A lone tyrosine, next to two arginines on a helix, is the landmark of this site on the target, a transcriptional repressor smtB homolog from Succinivibrionaceae.

Target sequence: MSESKVCSSEEIIEIKKLMHSNDDLVLASAFFKSFSDPTRLTIVNALYVHGALCVSDLCEILNMSKSAVSHQLSKLRRYNLVKIRNEGRRVFYALSDSHVKQVFAMTMSHIKEEDCD

The starting design is a 94-residue minibinder: SMLDEFLDNANQFRHTLEAKYLKEAKKLAKKLMKANPNDETIWLVLHFHLRLLIGTYEANRERAAAASYGYYLEAKVLFKKAMKRVYEFMAARQ

The two are predicted to dock like this:
């Protein structure tokens, strides 16, 4: 290397010891990739605001086709971003838990702070 | 679909800690692995949820039924298998 590291060898060892495992980071990456699409974020936003919505509700709120909404919900479900609630004969979707809600809320808070004038 | 059933049972175990849901989730995971040997998406989803199932059991082992221990051990074996397969998919892309 043309430039030396700033951290001591002991500091590097301690950093590696405190880091999350590579496997944990692979799983976290898959989770974040589920958020990386504007259409999926729009669905997450609607669920964040209201709590639970059926596919027909989402189609109307978002001005999207049923197939497009269902496709995106399938992708969100695969990494536990949304869960299904059955209420009688109706199927509703909601954000899976408070962690998903917090990740979305913190992301939006971060972006708005950067846009603050 | 079989993936949807797996997800339902995994979710039910995380919420209820009932042994029957862990039993069914690991059974479906094994079937999905056999039916989809080269589907990277399925293996990644299985890896993700097996991690969550194992973690749920470990965090709640005082409350989990004794019958769940055997299923938990099986889920750990499947988790290691899924992890290995996911890394094989990642290596093939490089």
């Amino acid at each position: 290397m043309s430039e030396s590291k700033v951290c001591s060898s002991e500091e590097i060892i301690e950093i590696k010891k405190l880091m999350h495992s590579n496997d944990d980071l692979v799983l976290a990456s898959a989770f974040f990739k589920s958020f990386s699409d504007p259409t999926r974020l729009t669905i997450v936003n609607a669920l964040y605001v209201h709590g639970a919505l059926c596919v027909s509700d989402l189609c109307e709120i978002l001005n999207m086709s049923k197939s497009a909404v269902s496709h995106q919900l399938s992708k969100l479900r695969r990494y536990n971003l949304v869960k299904i609630r059955n209420e009688g004969r109706r199927v509703f979707y909601a954000l899976s838990d408070s962690h998903v809600k917090q990740v979305f809320a913190m992301t939006m808070s971060h972006i708005k702070e950067e846009d603050c004038d | 679909s079989m993936l949807d059933e797996f997800l339902d049972n995994a979710n039910q175990f995380r919420h209820t800690l009932e042994a029957k849901y862990l039993k069914e989730a690991k059974k479906l995971a094994k079937k999905l692995m056999k039916a989809n040997p080269n589907d990277e998406t399925i293996w990644l989803v299985l890896h993700f949820h097996l991690r969550l199932l194992i973690g749920t059991y470990e965090a709640n082992r005082e409350r989990a039924a004794a019958a769940s221990y055997g299923y938990y051990l099986e889920a750990k074996v499947l988790f290691k298998k899924a992890m290995k397969r996911v890394y094989e998919f990642m290596a093939a892309r490089q």

Every structure and binding outcome here comes from computation rather than measurement. Each mutant is compared with its parent, the best design up to that point. Residues belong to the binder unless identified as the target's.

## Mutant 1

Problem: Is p.Leu3Phe + p.Asp8Ala + p.Leu52Tyr + p.Met83Gly a weaker or stronger partner for the target?

Solution: Weaker, by prediction, so the starting design remains the parent. Neither design is placed reliably on the target, so contacts cannot explain the difference.

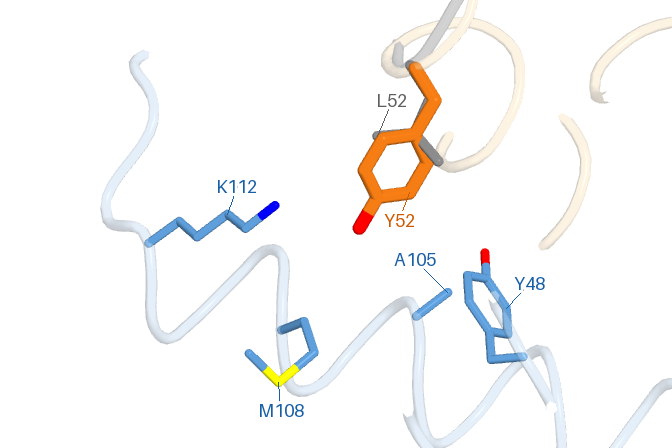
The p.Leu52Tyr change near target Tyr48, Ala105, Met108 and Lys112, with the parent overlaid on the new pose, the old side chain gray, the new orange and target residues blue. Here and below, any dashes link polar atoms that lie close in one sampled model; the text goes by what most predictions agree on, which may be fewer bonds.

## Mutant 2

Problem: What does p.His47Val + p.Phe48Val + p.His49Trp + p.Met83Glu do to the strength of the complex?

Solution: It weakens the modelled complex and is dropped. Three consecutive residues of helix 3 change along with one in helix 4, but the binding arrangement remains too uncertain to interpret.

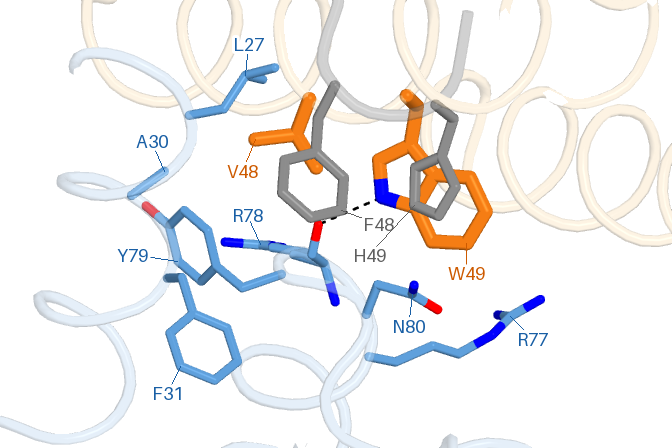
The p.Phe48Val and p.His49Trp changes near target Leu27, Phe31, Arg78 and Tyr79.

## Mutant 3

Problem: Suppose p.Thr41Glu is present. Does the design become a poorer binder?

Solution: No, a better one in the prediction, and it becomes the parent. The binder now takes a credible position, with Glu41 in helix 3 forming a salt bridge to target Arg78. It also lies against target Tyr79 and hydrogen-bonds to it. Longer than threonine and negatively charged, glutamate plausibly anchors the helix by reaching both.

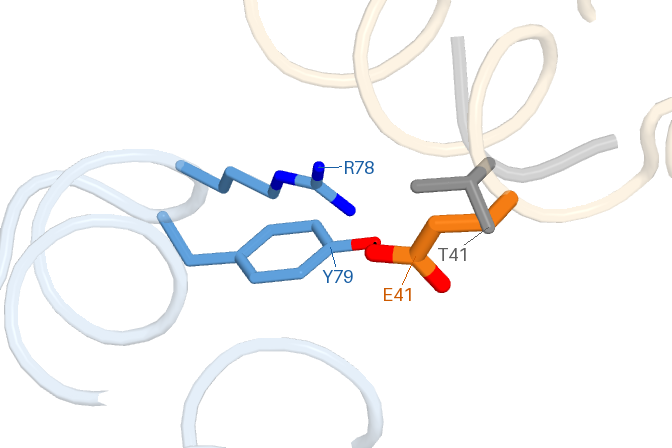
The p.Thr41Glu change with target Arg78 and Tyr79.

## Mutant 4

Problem: Compare p.Phe48Tyr with the parent: which binds more tightly?

Solution: Neither; their predicted binding looks equivalent, and the parent stays. Either ring, projecting from helix 3, rests against target Leu27 and Tyr79. Tyrosine adds a hydrogen bond to the backbone of target Tyr79 but loses contact with target Asn80, while Met83 leaves target Asp23. Gain and losses may cancel.

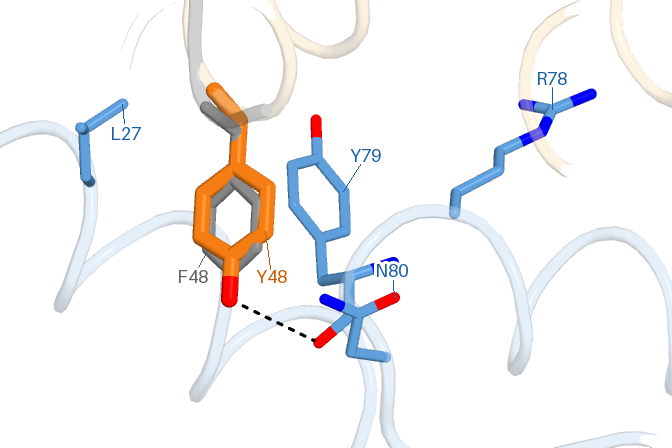
The p.Phe48Tyr change among target Leu27, Arg78, Tyr79 and Asn80.

## Mutant 5

Problem: Is p.Leu7Lys a weaker or stronger partner for the target?

Solution: Far weaker, the prediction says, and it is discarded. Leu7 in helix 1 leans on target Arg77, whereas the lysine mutant has no dependable placement at all. A positive charge beside the target's arginine pair is a likely cause.

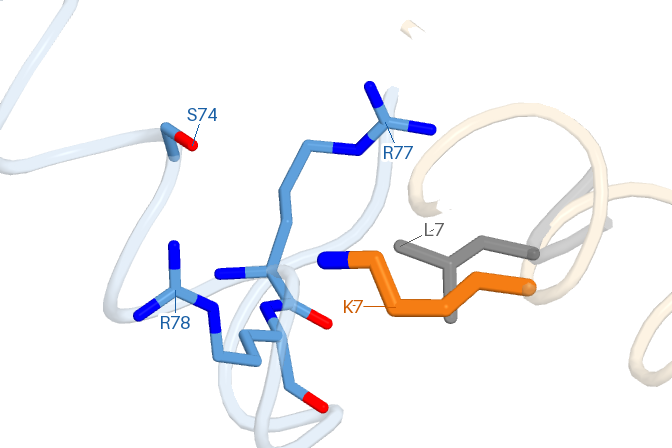
The p.Leu7Lys change near target Ser74, Arg77 and Arg78.

## Mutant 6

Problem: What does p.Leu3Phe do to the strength of the complex?

Solution: It lowers the computed strength, so leucine stays. Leu3, early in helix 1, only grazes target Arg78, while phenylalanine presses against it. The added contact does not explain the decline.

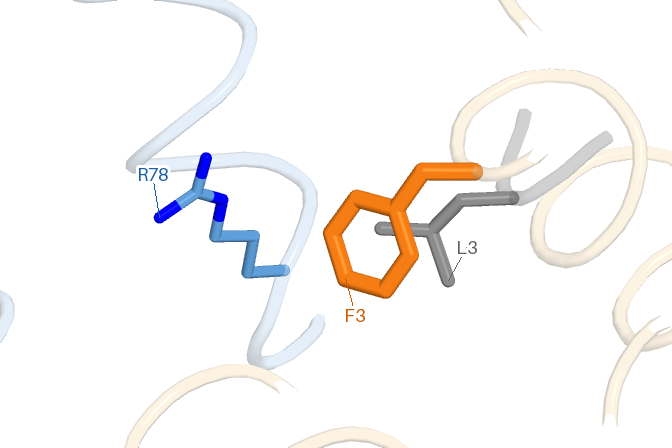
The p.Leu3Phe change beside target Arg78.

## Mutant 7

Problem: Suppose the binder carries p.Leu44Ile. Is it a poorer binder?

Solution: Yes, it is predicted to be poorer and is not kept. Leu44 in helix 3 touches target Ala30 and Tyr79. Isoleucine retains only the tyrosine, which also loses its hydrogen bond with Glu41. Branching closer to the backbone probably fits this spot less well, despite the equal size.

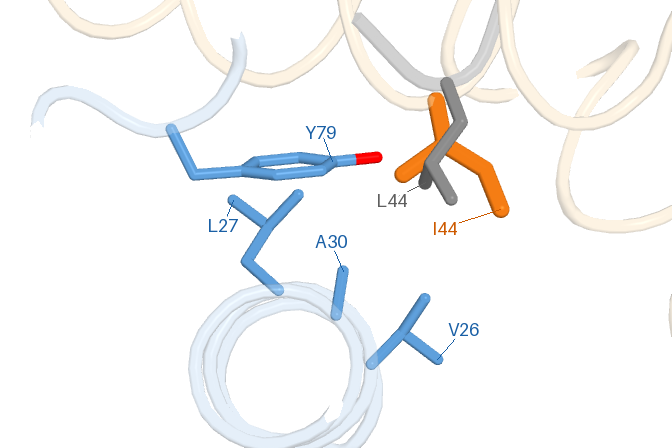
The p.Leu44Ile change with target Val26, Leu27, Ala30 and Tyr79.

## Mutant 8

Problem: Between p.His49Tyr and the parent, which binds more tightly?

Solution: Neither stands out in the prediction, so the parent is retained. His49 in helix 3 hydrogen-bonds to the backbone of target Arg78. Tyrosine bonds to the backbone of target Arg77 instead and lies along target Arg78 and Asn80, while Leu52 replaces Phe48 against that asparagine. This looks like an even trade.

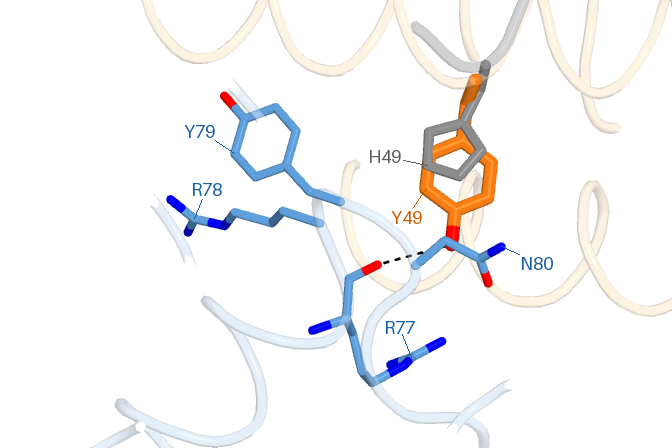
The p.His49Tyr change beside target Arg77 through Asn80.

## Mutant 9

Problem: Is p.His47Ala a weaker or stronger partner for the target?

Solution: Far stronger, as modelled, and it becomes the parent. His47 in helix 3 hydrogen-bonds to target Asp23 and sits against target Leu27, which alanine hardly reaches. Arg51 also loses its salt bridge to target Asp23.

In return, Phe48 exchanges target Asn80 for target Phe31, and that asparagine gains a hydrogen bond from Arg14 and contact with Leu52. Removing the histidine's bulk may let the surrounding residues seat better, outweighing its own contacts.

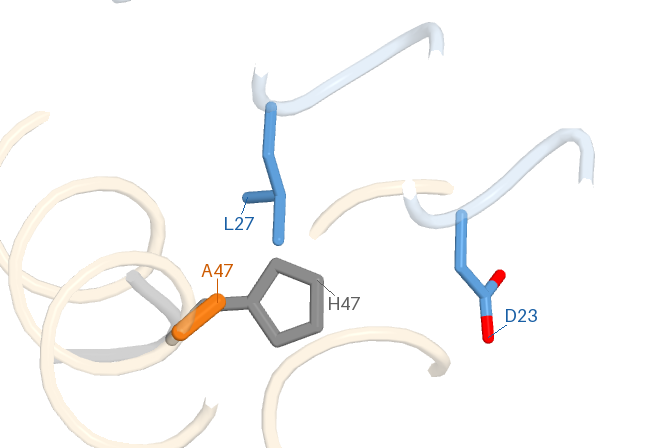
The p.His47Ala change with target Asp23 and Leu27.

## Mutant 10

Problem: What does p.Asp8Trp + p.Arg14Asn + p.Val45Phe + p.Tyr87Asn do to the strength of the complex?

Solution: It greatly weakens predicted binding and is dropped. Helix 1 loses Asp8's salt bridge and Leu7's contact with target Arg77, plus Arg14's hydrogen bond to target Asn80. In helix 4, the shorter Asn87 lacks tyrosine's bonds to target Asn22 and Asp23. Positions 41 and 45 both let go of target Tyr79. With losses so widespread, no single change can be blamed.

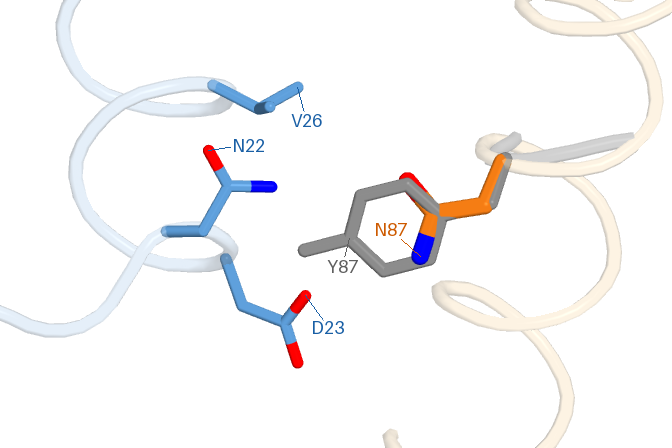
The p.Tyr87Asn change near target Asn22, Asp23 and Val26.

## Mutant 11

Problem: Suppose p.Asn11Gln + p.His15Glu + p.Leu22Phe + p.His49Asn is present. Does the binder become poorer?

Solution: No, it is expected to bind better, and all four changes carry forward. In helix 1, Asn11 and His15 have no lasting target contacts. Gln11 now lies against target Lys83 and hydrogen-bonds to the backbone of target Ile84, while Glu15 forms a salt bridge with that lysine. Leu7 also gains target Arg78.

Asn49 preserves the backbone bond to target Arg78, and position 22 in helix 2 stays off the interface. Reaching the target's strand is a plausible source of the gain, though no change is tested alone.

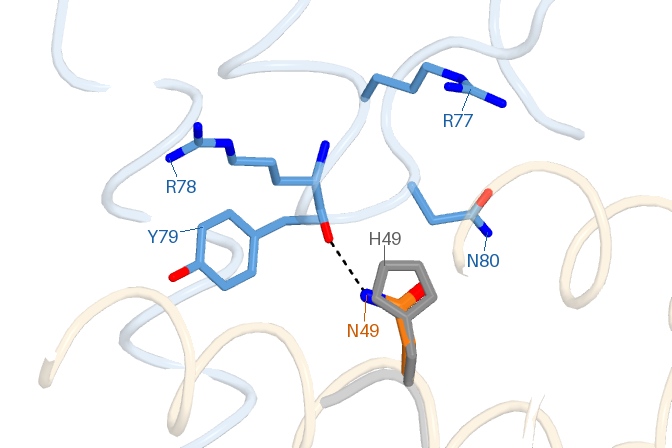
The p.His49Asn change beside target Arg77 through Asn80.

## Mutant 12

Problem: Compare p.Leu73Lys with the parent: which binds more tightly?

Solution: Neither; the computed binding is about equal, and the parent stays. Neither side chain at this helix 4 position steadily meets the target. New contacts elsewhere, Phe79 with target Asp23 and Tyr87 with target Val26, bring no evident benefit.

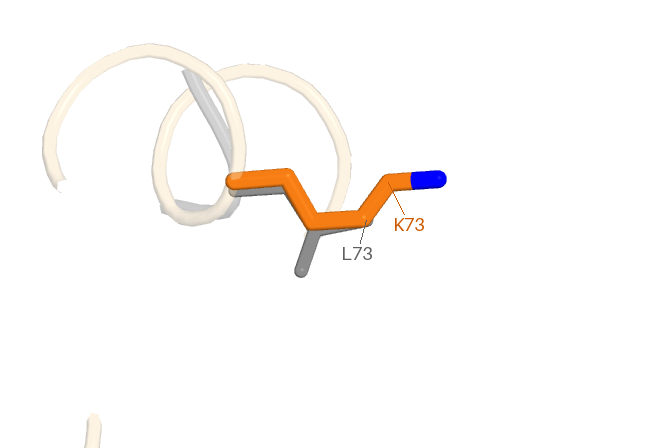
The p.Leu73Lys change, with no target residue close enough to draw.

## Mutant 13

Problem: Is p.Asp8Lys + p.Phe48Val + p.Arg51Tyr + p.Tyr87Met a weaker or stronger partner?

Solution: Much weaker, by prediction, and it is set aside. Lys8 replaces the salt bridge to target Arg77 with a like charge. Val48 keeps target Tyr79 but misses target Leu27 and Phe31. Tyr51 offers target Asp24 a hydrogen bond in place of a salt bridge, and Met87 touches target Val26 instead of bonding to target Asn22 and Asp23. Lost polar pairing and lost hydrophobic coverage probably both contribute.

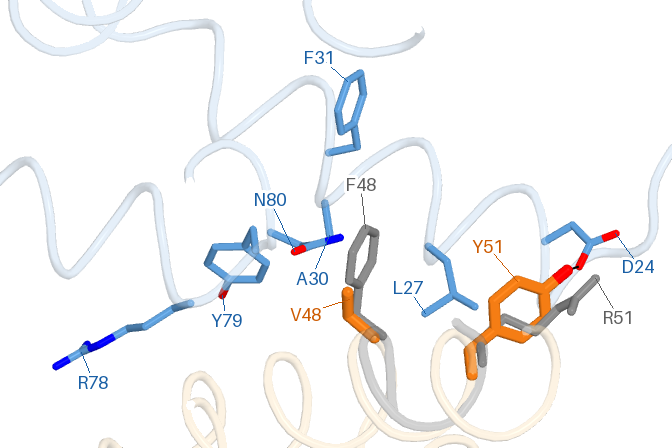
The p.Phe48Val and p.Arg51Tyr changes near target Asp24, Leu27, Phe31 and Tyr79.

## Mutant 14

Problem: What does p.Asp8Glu do to the strength of the complex?

Solution: Nothing notable in the model, so Asp8 stays. Both acids form the salt bridge from helix 1 to target Arg77, and the mutant adds contact between Phe79 and target Asp23. Charge seems to matter more here than length.

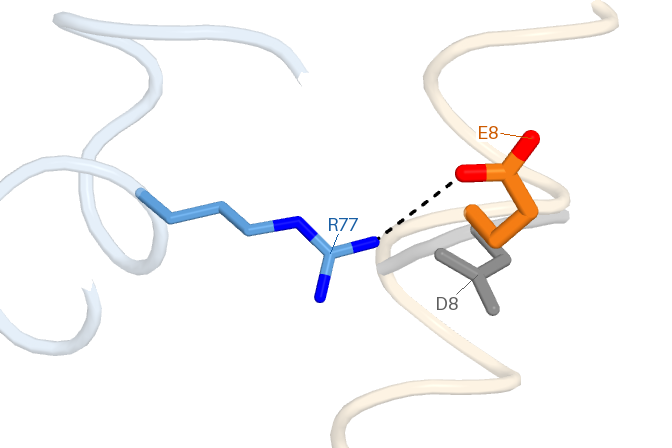
The p.Asp8Glu change with target Arg77.

## Mutant 15

Problem: Suppose the binder carries p.Asp8Trp + p.Gln11Trp + p.Ala47Trp + p.Tyr87Ser. Is it a poorer binder?

Solution: Yes, far poorer as computed, and the parent stands. Trp8 loses the salt bridge to target Arg77, Trp11 covers target Lys83 and Ile84 without glutamine's backbone bond, and Ser87 falls short of target Asn22 and Asp23. Trp47 meets target Asp23, Val26 and Leu27, but Met83 loses that valine, Phe79 that leucine, and Glu41 its packing against target Tyr79. Bulk at position 47 may crowd its neighbours, though its share is unknown.

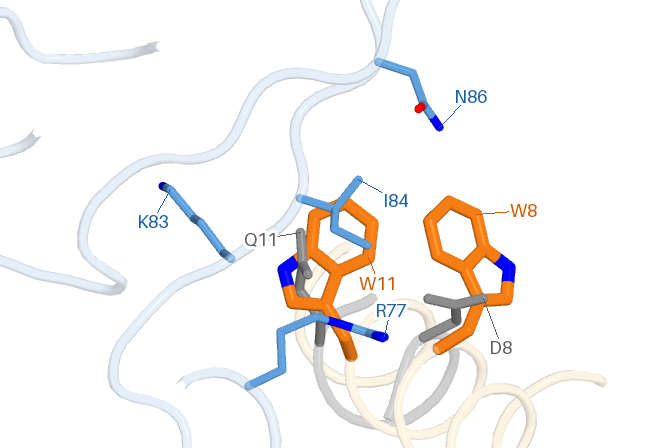
The p.Gln11Trp and p.Asp8Trp changes near target Arg77, Lys83, Ile84 and Asn86.

## Mutant 16

Problem: Which binds more tightly, p.Leu3Ile + p.Val45Glu + p.Phe48Val + p.Met90Leu or the parent?

Solution: The parent does, according to the prediction, and it is kept. Ile3 still touches target Arg78, and new salt bridges join Glu45, Arg14 and Glu41 to target Arg78, Asp97 and Lys75, respectively. However, Val48 loses target Leu27 and Phe31, Leu90 loses target Val26, and Glu41 leaves target Tyr79. Extra charge pairs apparently cannot repay those losses.

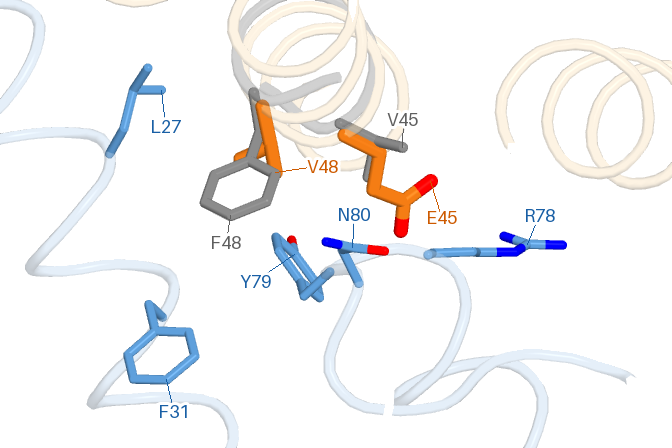
The p.Phe48Val and p.Val45Glu changes with target Leu27, Phe31, Arg78 and Tyr79.

## Mutant 17

Problem: Is p.Leu7Gln + p.Arg14Ser + p.Phe48Ile + p.Val86Asp a weaker or stronger partner?

Solution: Weaker, the model suggests, and it is not adopted. Gln7 trades leucine's packing against target Arg77 for hydrogen bonds to target Asn80 and the backbone of target Arg77 and Arg78. Yet Ser14 loses target Asn80, Ile48 misses target Leu27 and Phe31, and Asp86 gives up a faint contact with target Val26. Gln11's bond to target Ile84 and Glu41's hold on target Tyr79 also disappear. The new bonds seem insufficient to compensate.

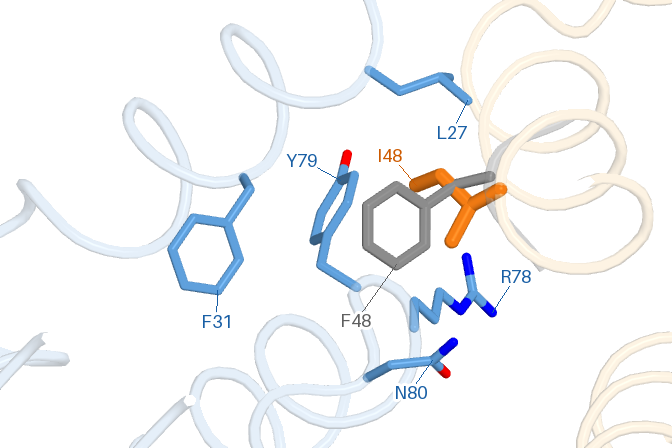
The p.Phe48Ile change near target Leu27, Phe31 and Tyr79.

## What this target wants

The best design is mutant 11, predicted to bind far better than the start. In full, it carries p.Asn11Gln + p.His15Glu + p.Leu22Phe + p.Thr41Glu + p.His47Ala + p.His49Asn.

Its sequence: SMLDEFLDNAQQFRETLEAKYFKEAKKLAKKLMKANPNDEEIWLVLAFNLRLLIGTYEANRERAAAASYGYYLEAKVLFKKAMKRVYEFMAARQ

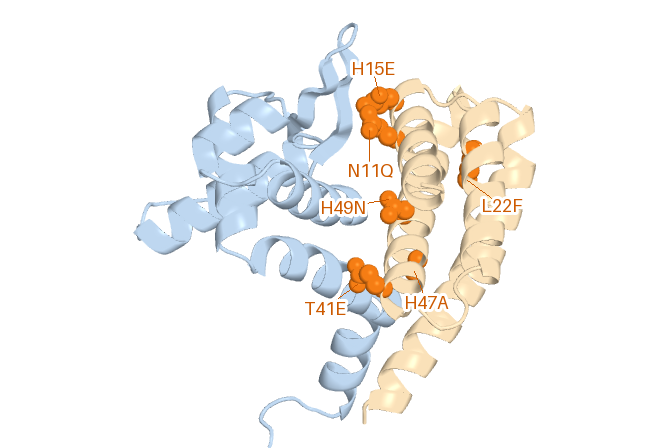
The whole final complex, with the target pale blue, the binder pale orange and side chains that differ from the start as orange spheres.

On helix 3, the predictions favor glutamate at 41 and leucine at 44 against target Tyr79, and a small residue at 47, each supported by a single change. They also favor an aromatic ring at 48, where phenylalanine spans target Leu27, Phe31 and Tyr79. Valine and isoleucine there occur only in poorer mutants, though always with other changes.

On helix 1, they favor leucines at 3 and 7 and either acid at 8, facing target Arg77 and Arg78. Grouped changes suggest Gln11 and Glu15 for the strand at target Lys83, Arg14 for target Asn80 and, across the interface, Arg51 and Tyr87 for target Asn22 through Asp24.

The predictions argue against positive charge beside the target's arginines, bulk at position 47, and extra polar bonds gained at the expense of the hydrophobic centre.